Engineer: The target is a DUF402 domain-containing protein from Streptomycetaceae, and the site is a patch of strands and adjoining loops. The binder is a 75-residue minibinder.

Target sequence: MPSSDAPRWLRPLGPGVRTLPAGEWWDAVRVPLATGLSILEHLGPRTGAVIEDGYGGSGILYWLVPPGEAVDWHLPPAQILGPGSHVAIPPRHRTYAPGLHWRVPPTRTRHWTDPAGLHAALRATLS

Starting binder: GPLDINFDLRGAPSAKARAKLLRKFIAIVQFLLKRKKFGASVTVRGNDKEVKKTKEGRKLFEKLIRLVEELRDQQ

Modelled complex:
Amino acid sequence: MPSSDAPRWLRPLGPGVRTLPAGEWWDAVRVPLATGLSILEHLGPRTGAVIEDGYGGSGILYWLVPPGEAVDWHLPPAQILGPGSHVAIPPRHRTYAPGLHWRVPPTRTRHWTDPAGLHAALRATLS
Amino acid sequence: GPLDINFDLRGAPSAKARAKLLRKFIAIVQFLLKRKKFGASVTVRGNDKEVKKTKEGRKLFEKLIRLVEELRDQQ
Repeated sequence: MPSSDAPRWLRPLGPGVRTLPAGEWWDAVRVPLATGLSILEHLGPRTGAVIEDGYGGSGILYWLVPPGEAVDWHLPPAQILGPGSHVAIPPRHRTYAPGLHWRVPPTRTRHWTDPAGLHAALRATLS
Repeated sequence: GPLDINFDLRGAPSAKARAKLLRKFIAIVQFLLKRKKFGASVTVRGNDKEVKKTKEGRKLFEKLIRLVEELRDQQ
């Protein structure tokens, strides 16, 4: 039932990990896990979907944002993954650790994170 | 720390150089699969236009992508 609420670009992907090009449905903001957890704390319920990729207490978080909205961001250690990059996307049902999974699952209407909010959370976390 | 691999194709100066990098990256992922190093975090950065310029580049890129998917799916 929750799976029928998935974003249109996610619904047809099947049961395995798929590597998709950034720039069409979203760009991705990639941060180290420690930084990402602080960002989650700042955003709270306002966050969009979050992919976690990690093992053994370390890892990476990915936020999805509207394409092109983060292109001029210069906030290391955050990496902006736009056109030309490819991102591994967990299947919509993989919501459990360890490894690649949806830490915050996407819905049709809530898969992007607001760019201004994410930028502010990044700045607050990195200062 | 954790194994974090960034396969960056954006700096390749030619289709020939890009194919060489792709073959290297494929070999790395095949090695990781063979050694069961499934905890590696892998990011692929490339230029889709440049990859699609040749049949070989496209084939190698698609192979790399499938191998990364296999590596990430071993959980």

Analyst: Every structure and outcome here is a computed prediction, untested by experiment. The starting binder has no reliable placement on the target. Each candidate is built on and compared with the template, the best design so far.

Engineer: What do P2Y and R72M do?

Analyst: Predicted affinity increases greatly, and this becomes the template. The binder now settles into place: its loop residue Tyr2 hydrogen-bonds to the target's Asp53 backbone and lies against Gly54 and Ser58 through Ile60. Met72, in helix 3, meets the target's Val17 and Leu100, plausible partners for a nonpolar side chain. Either mutation could be responsible.

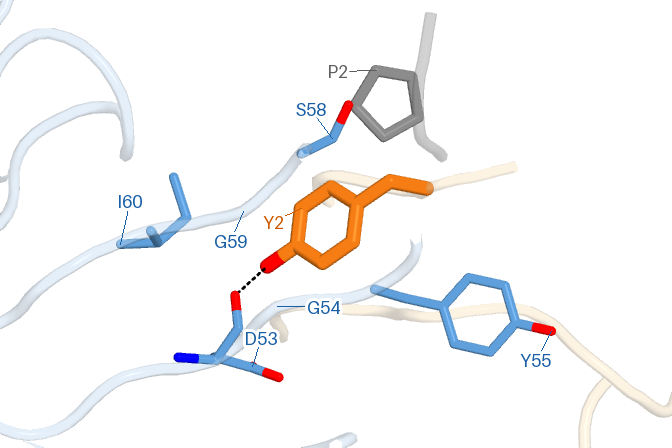
P2Y near target Asp53 and Ser58, with the old side chain gray, the new one orange and target residues blue. Only one of the repeated predictions is pictured each time, with dashes for its possible hydrogen bonds; the discussion ignores those that don't recur across predictions.

Engineer: And V44L with D48A?

Analyst: The modelled interaction gets weaker. In binder strand 2, Leu44 keeps the backbone pairing with target His86, but Ala48, in helix 2, cannot make aspartate's hydrogen bond to that histidine and touches target Gly84 instead.

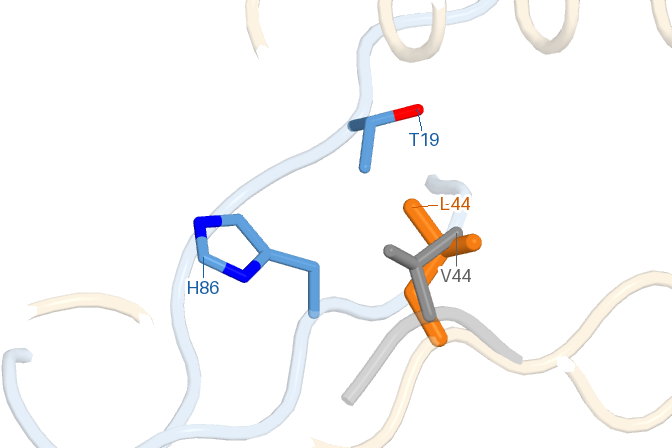
V44L beside target Thr19 and His86.

Engineer: How about D4E and D48P?

Analyst: They are predicted to destabilize the complex severely, leaving no dependable pose. Binder Asp4, in strand 1, forms a salt bridge with target Arg30 in the template, and Asp48 bonds to target His86. Longer glutamate may misplace the charge, while proline cannot supply Asp48's bond.

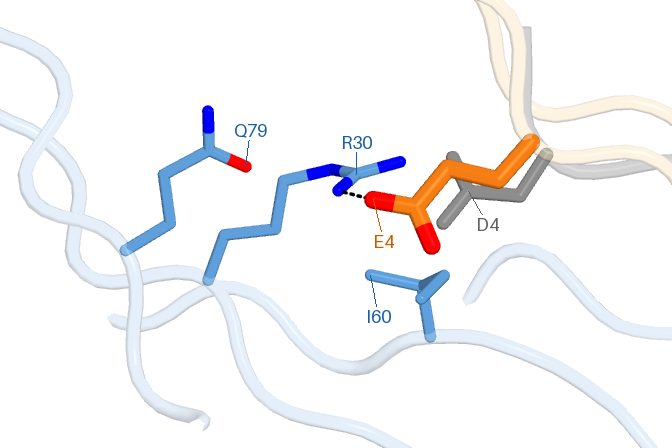
D4E with target Arg30, Ile60 and Gln79.

Engineer: What comes of K37P and E69S?

Analyst: Predicted affinity is essentially unchanged, so the template stays. The binder's loop loses Lys37's backbone bond to target Tyr55. In helix 3, Ser69 gives up glutamate's broad contact with target Val17 through Thr19 but hydrogen-bonds to Thr19's backbone and side chain, perhaps compensating.

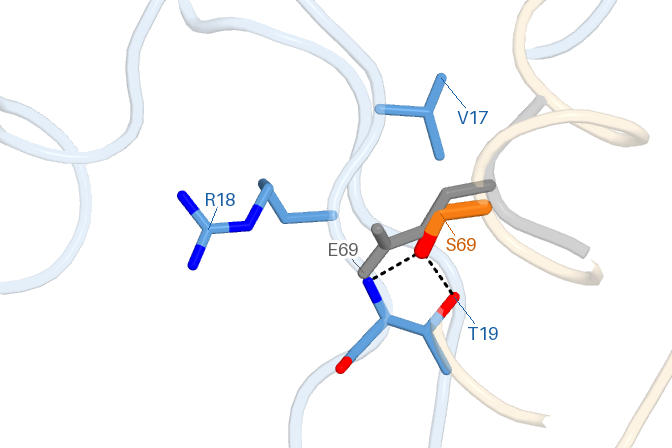
E69S beside target Val17, Arg18 and Thr19.

Engineer: V44N and R45Q?

Analyst: This pair is predicted to diminish binding. On strand 2, Gln45 trades contact with target Ser85 for Leu81 and a hydrogen bond to Gln79. Asn44 keeps its backbone pairing, but target His86's side chain loses its bonds to binder positions 44 and 48, which may outweigh that gain.

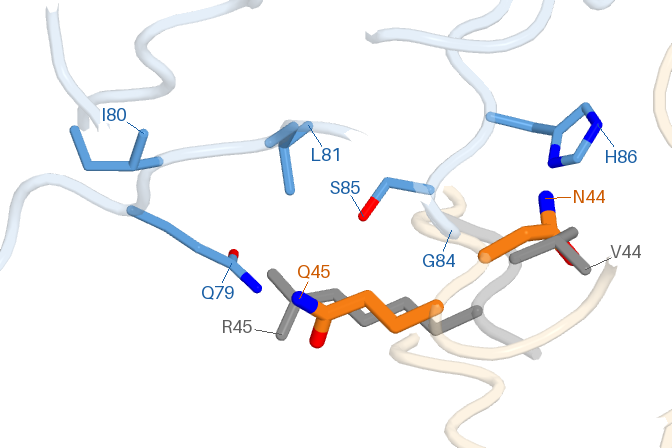
R45Q and V44N with target Gln79, Leu81, Ser85 and His86.

Engineer: How do K37V and V68K fare?

Analyst: Predicted affinity decreases. Lys68, in helix 3, reaches the target's Thr19, Ala88 and His86 backbone, where valine only grazes Thr19. However, binder position 37 loses its bond to target Tyr55, and partly burying lysine's charge may be costly.

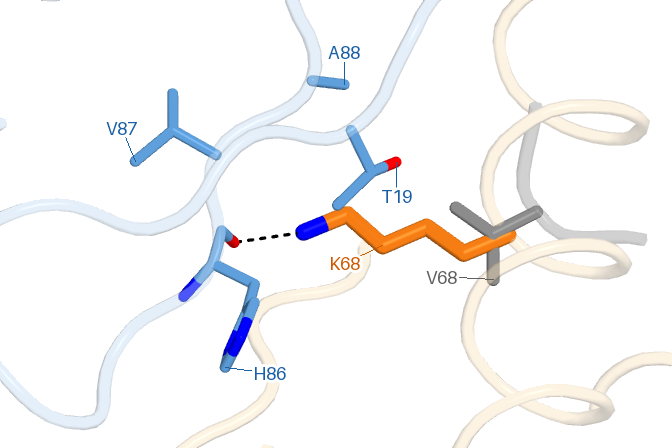
V68K among target Thr19, His86 and Ala88.

Engineer: What about V44I with I65L?

Analyst: The modelled interaction gets stronger, and both carry forward. Binder Ile44 preserves the strand pairing. Leu65, in helix 3, retains contact with target Thr19 and adds His86, so its different branching may fit better.

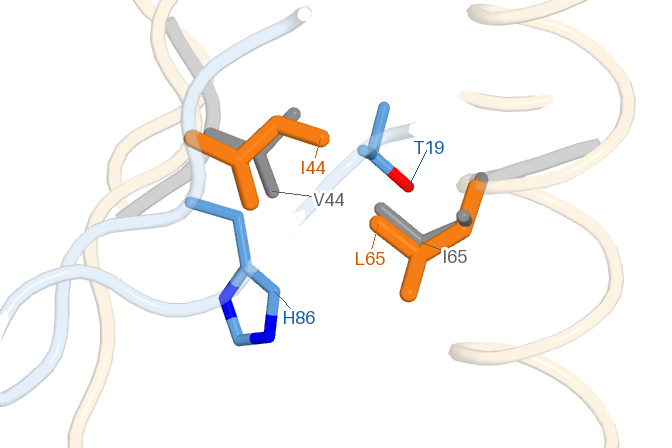
V44I and I65L beside target Thr19 and His86.

Engineer: And T43I with G46A?

Analyst: They are predicted to boost binding, giving a new template. Ile43, in strand 2, keeps threonine's contact with target Leu81 and also reaches Arg30. Binder Ala46 retains the backbone bond to target Gly84. Added nonpolar surface or a stiffer loop could each contribute.

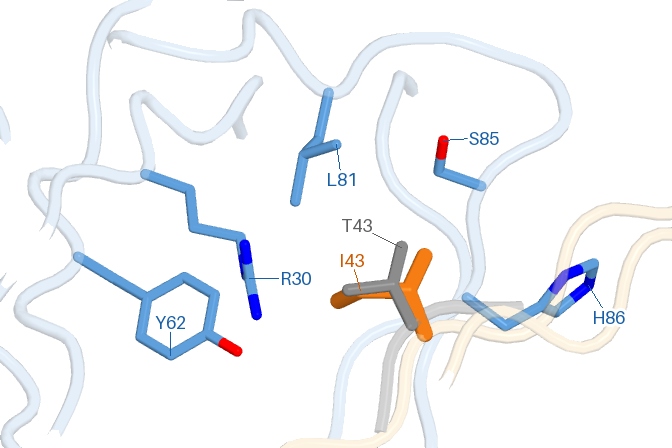
T43I near target Arg30, Tyr62 and Leu81.

Engineer: What happens with R45P and A46S?

Analyst: Predicted affinity decreases sharply. Binder position 45 hardly meets the target either way, and Ser46 keeps the bond to target Gly84. Yet binder Ile44 and Asp48 lose their bonds to target His86's side chain, possibly because proline distorts the strand.

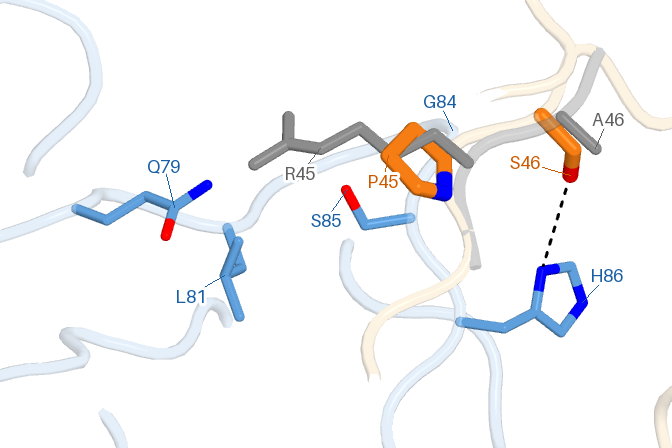
A46S and R45P along target Gly84, Ser85 and His86.

Engineer: What does I44V do alone?

Analyst: Restoring valine is predicted to stabilize the complex, and it joins the template. Hydrogen bonding to target His86 is unchanged, so the contacts don't explain why. It does suggest that I65L drives the earlier paired gain.

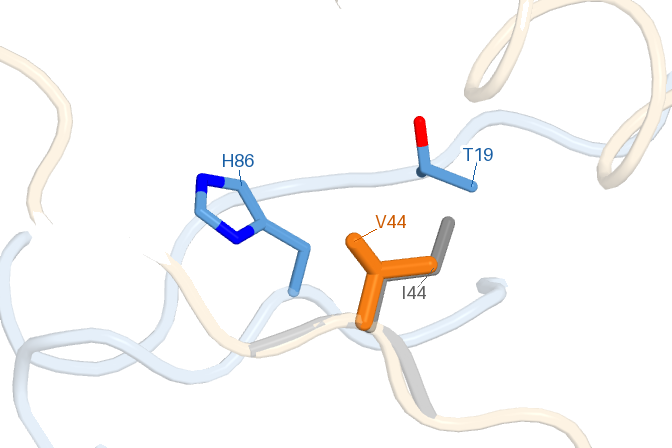
I44V beside target Thr19 and His86.

Engineer: V44Q and Q75V?

Analyst: The modelled interaction gets much weaker. Binder Gln44 still pairs with target His86's backbone but loses the bond to its side chain, and helix 3 loses some contact with target Thr19 and Val17. At the binder's tail, Val75 rests more closely against target Pro98, apparently without compensating.

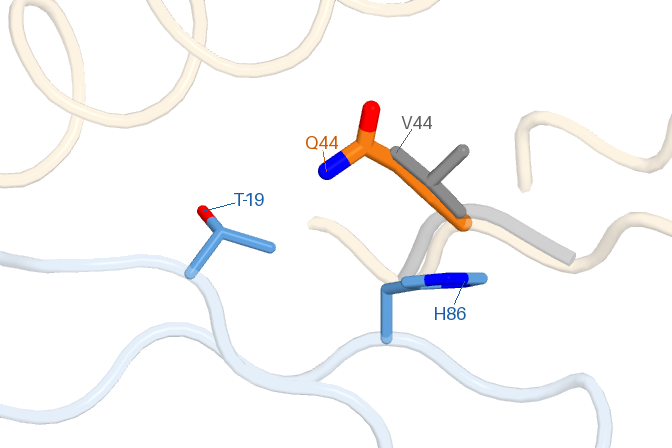
V44Q near target Thr19 and His86.

Engineer: And A46S by itself?

Analyst: It is predicted to be harmless, with no gain, so alanine stays. The bond to target Gly84 uses backbone atoms, which serine supplies equally well. That points to R45P as the damaging half of the earlier pair.

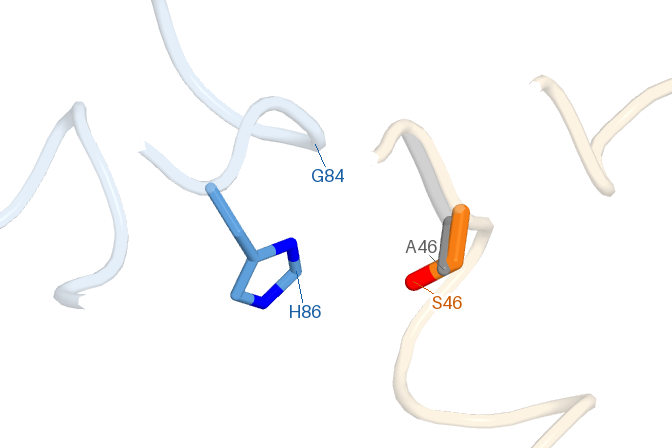
A46S with target Gly84 and His86.

Engineer: How about A40K and L65E?

Analyst: Together they are predicted to be harmful. Position 40, in strand 2, still only brushes target Asp53. Binder Glu65 replaces leucine's packing against target Thr19 with a hydrogen bond, which may not repay stripping water from a charge.

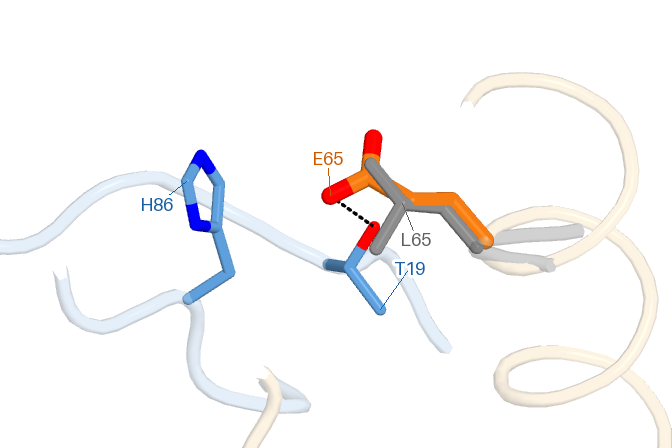
L65E beside target Thr19 and His86.

Engineer: What do G1Q and F38K give?

Analyst: The modelled interaction holds steady, and neither is kept. In the binder's loops, Lys38 lies against target Tyr55, which phenylalanine only skims, while Gln1 lacks even glycine's faint contact. Binder Lys37 also loses its bond to that tyrosine, so the changes may cancel.

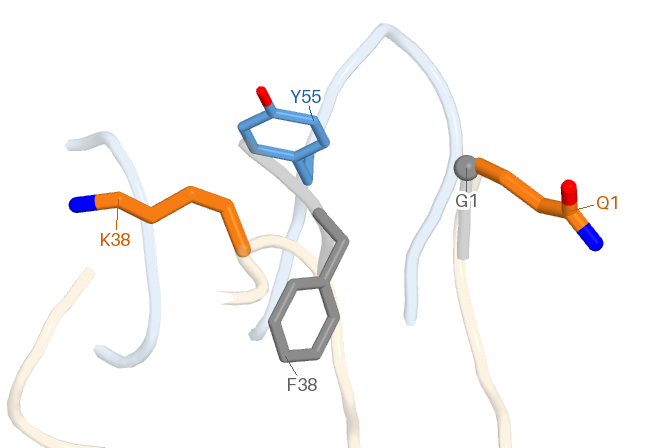
F38K and G1Q around target Tyr55.

Engineer: And F38K with Y2M?

Analyst: Predicted affinity increases, and both enter the template. Binder Met2 gives up tyrosine's bond to target Asp53 but nestles against Asp53 through Tyr55, and its backbone bonds to target Ser58. Binder Lys38 again meets target Tyr55. The previous candidate hints that flexible methionine matters more, though it is never tested alone.

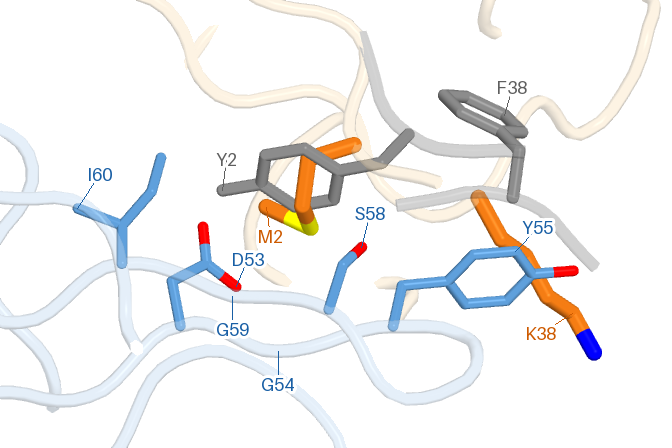
Y2M and F38K near target Asp53, Tyr55 and Ser58.

Engineer: What about A40V and D48L?

Analyst: They are predicted to diminish binding. Binder Val40 remains peripheral. Leu48 touches target His86 but cannot replace aspartate's hydrogen bond, and binder Val44 loses its bond to the same ring, suggesting that histidine prefers a polar partner here.

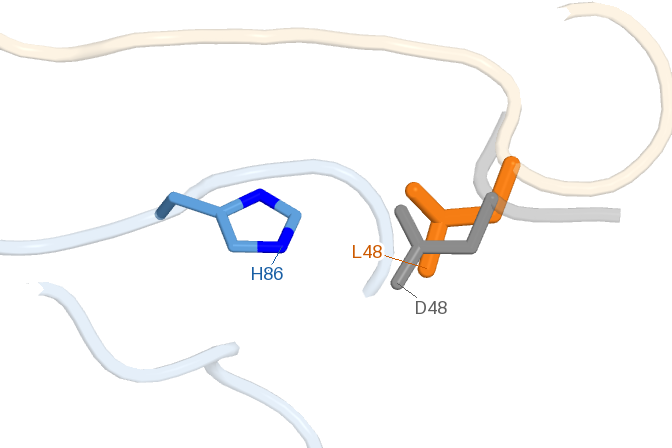
D48L beside target His86.

Engineer: R45T with Q75W?

Analyst: Predicted affinity stays about level, and the template stands. Binder Thr45, like arginine, makes little contact. Trp75 spreads over the target's Tyr55, Pro98 and Gly99, well beyond glutamine's glancing touch, but contact at a chain end may be worth little.

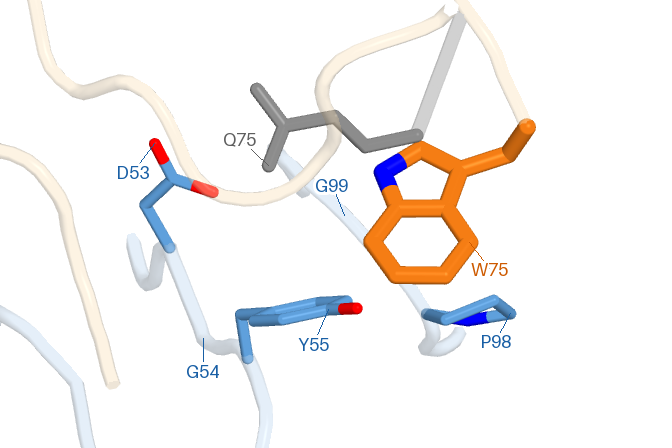
Q75W near target Tyr55, Pro98 and Gly99.

Engineer: How do K38E and L65F fare?

Analyst: The modelled interaction gets far weaker. Binder Glu38 largely leaves target Tyr55, and Met2 loses target Ser58. Binder Phe65 adds contact with target His86 while neighbouring Phe61 loses it. Crowding by the new ring, the charge reversal or both could be responsible.

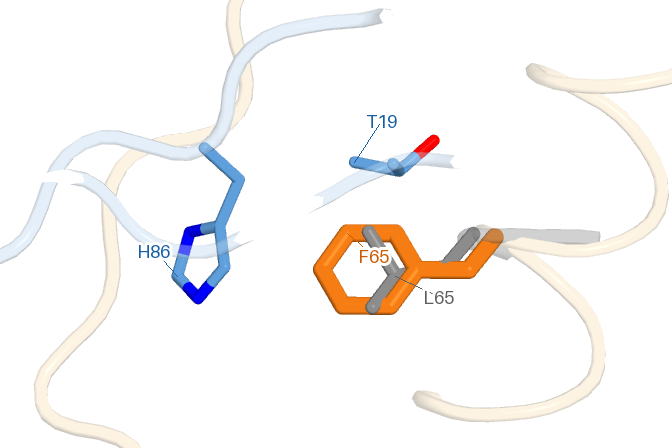
L65F with target Thr19 and His86.

Engineer: And V42Q with V44L?

Analyst: They are predicted to be very harmful, leaving the binder without a reliable placement. In the template's strand 2, Val42 scarcely reaches target His86, while Val44 pairs with it. Valine favors strand geometry, so replacing both may undermine that edge.

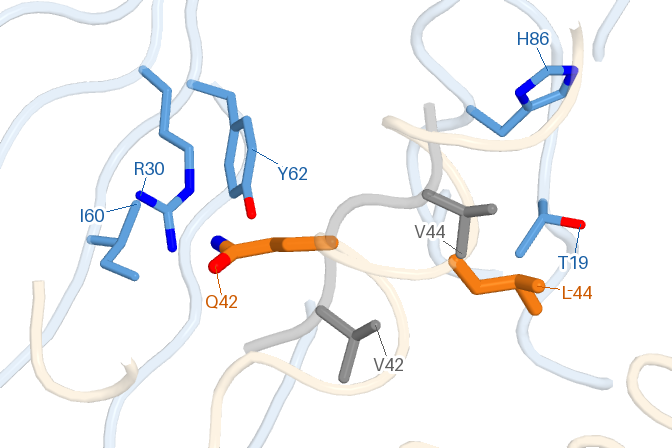
V42Q and V44L laid onto the template's pose, near target Thr19, Tyr62 and His86.

Engineer: Which design is best overall?

Analyst: The template that adds Y2M and F38K, with predicted binding far stronger than the start's. Altogether it carries P2M, F38K, T43I, G46A, I65L and R72M.

Final binder: GMLDINFDLRGAPSAKARAKLLRKFIAIVQFLLKRKKKGASVIVRANDKEVKKTKEGRKLFEKLLRLVEELMDQQ

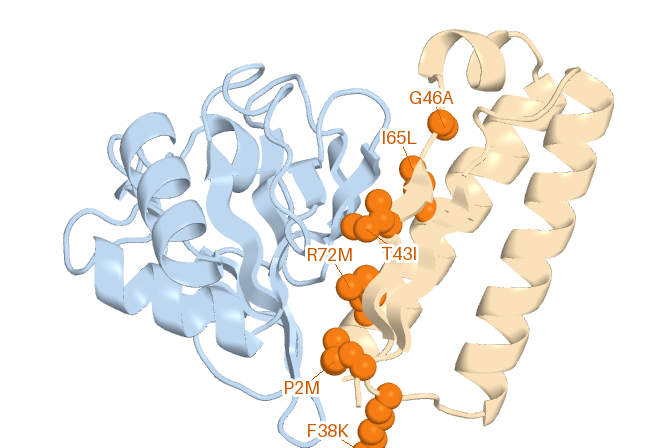
The final complex, with the target pale blue, the binder pale orange and side chains that differ from the start as orange spheres.

Engineer: What does this target want from a binder?

Analyst: The predictions favor backbone pairing from binder positions 44 and 46 to target His86 and Gly84, with valine at 44 and a small alanine or serine at 46. Polar contacts surround it: binder Asp48 with target His86, and binder Asp4 and Ser41 with target Arg30. Binder Glu69 and Asp73 form salt bridges with target Arg18 and Arg94 respectively, though serine seems tolerated at 69.

They also favor nonpolar side chains at binder Ile43, Phe61, Leu65 and Met72, facing target Leu81, His86, Thr19 and Ala88 respectively, and flexible Met2 and Lys38 against target Tyr55.

The predictions argue against proline in strand 2, larger or polar residues at 44, losing aspartate at 48, and charged or aromatic residues at 65, though most of these warnings rest on paired mutations.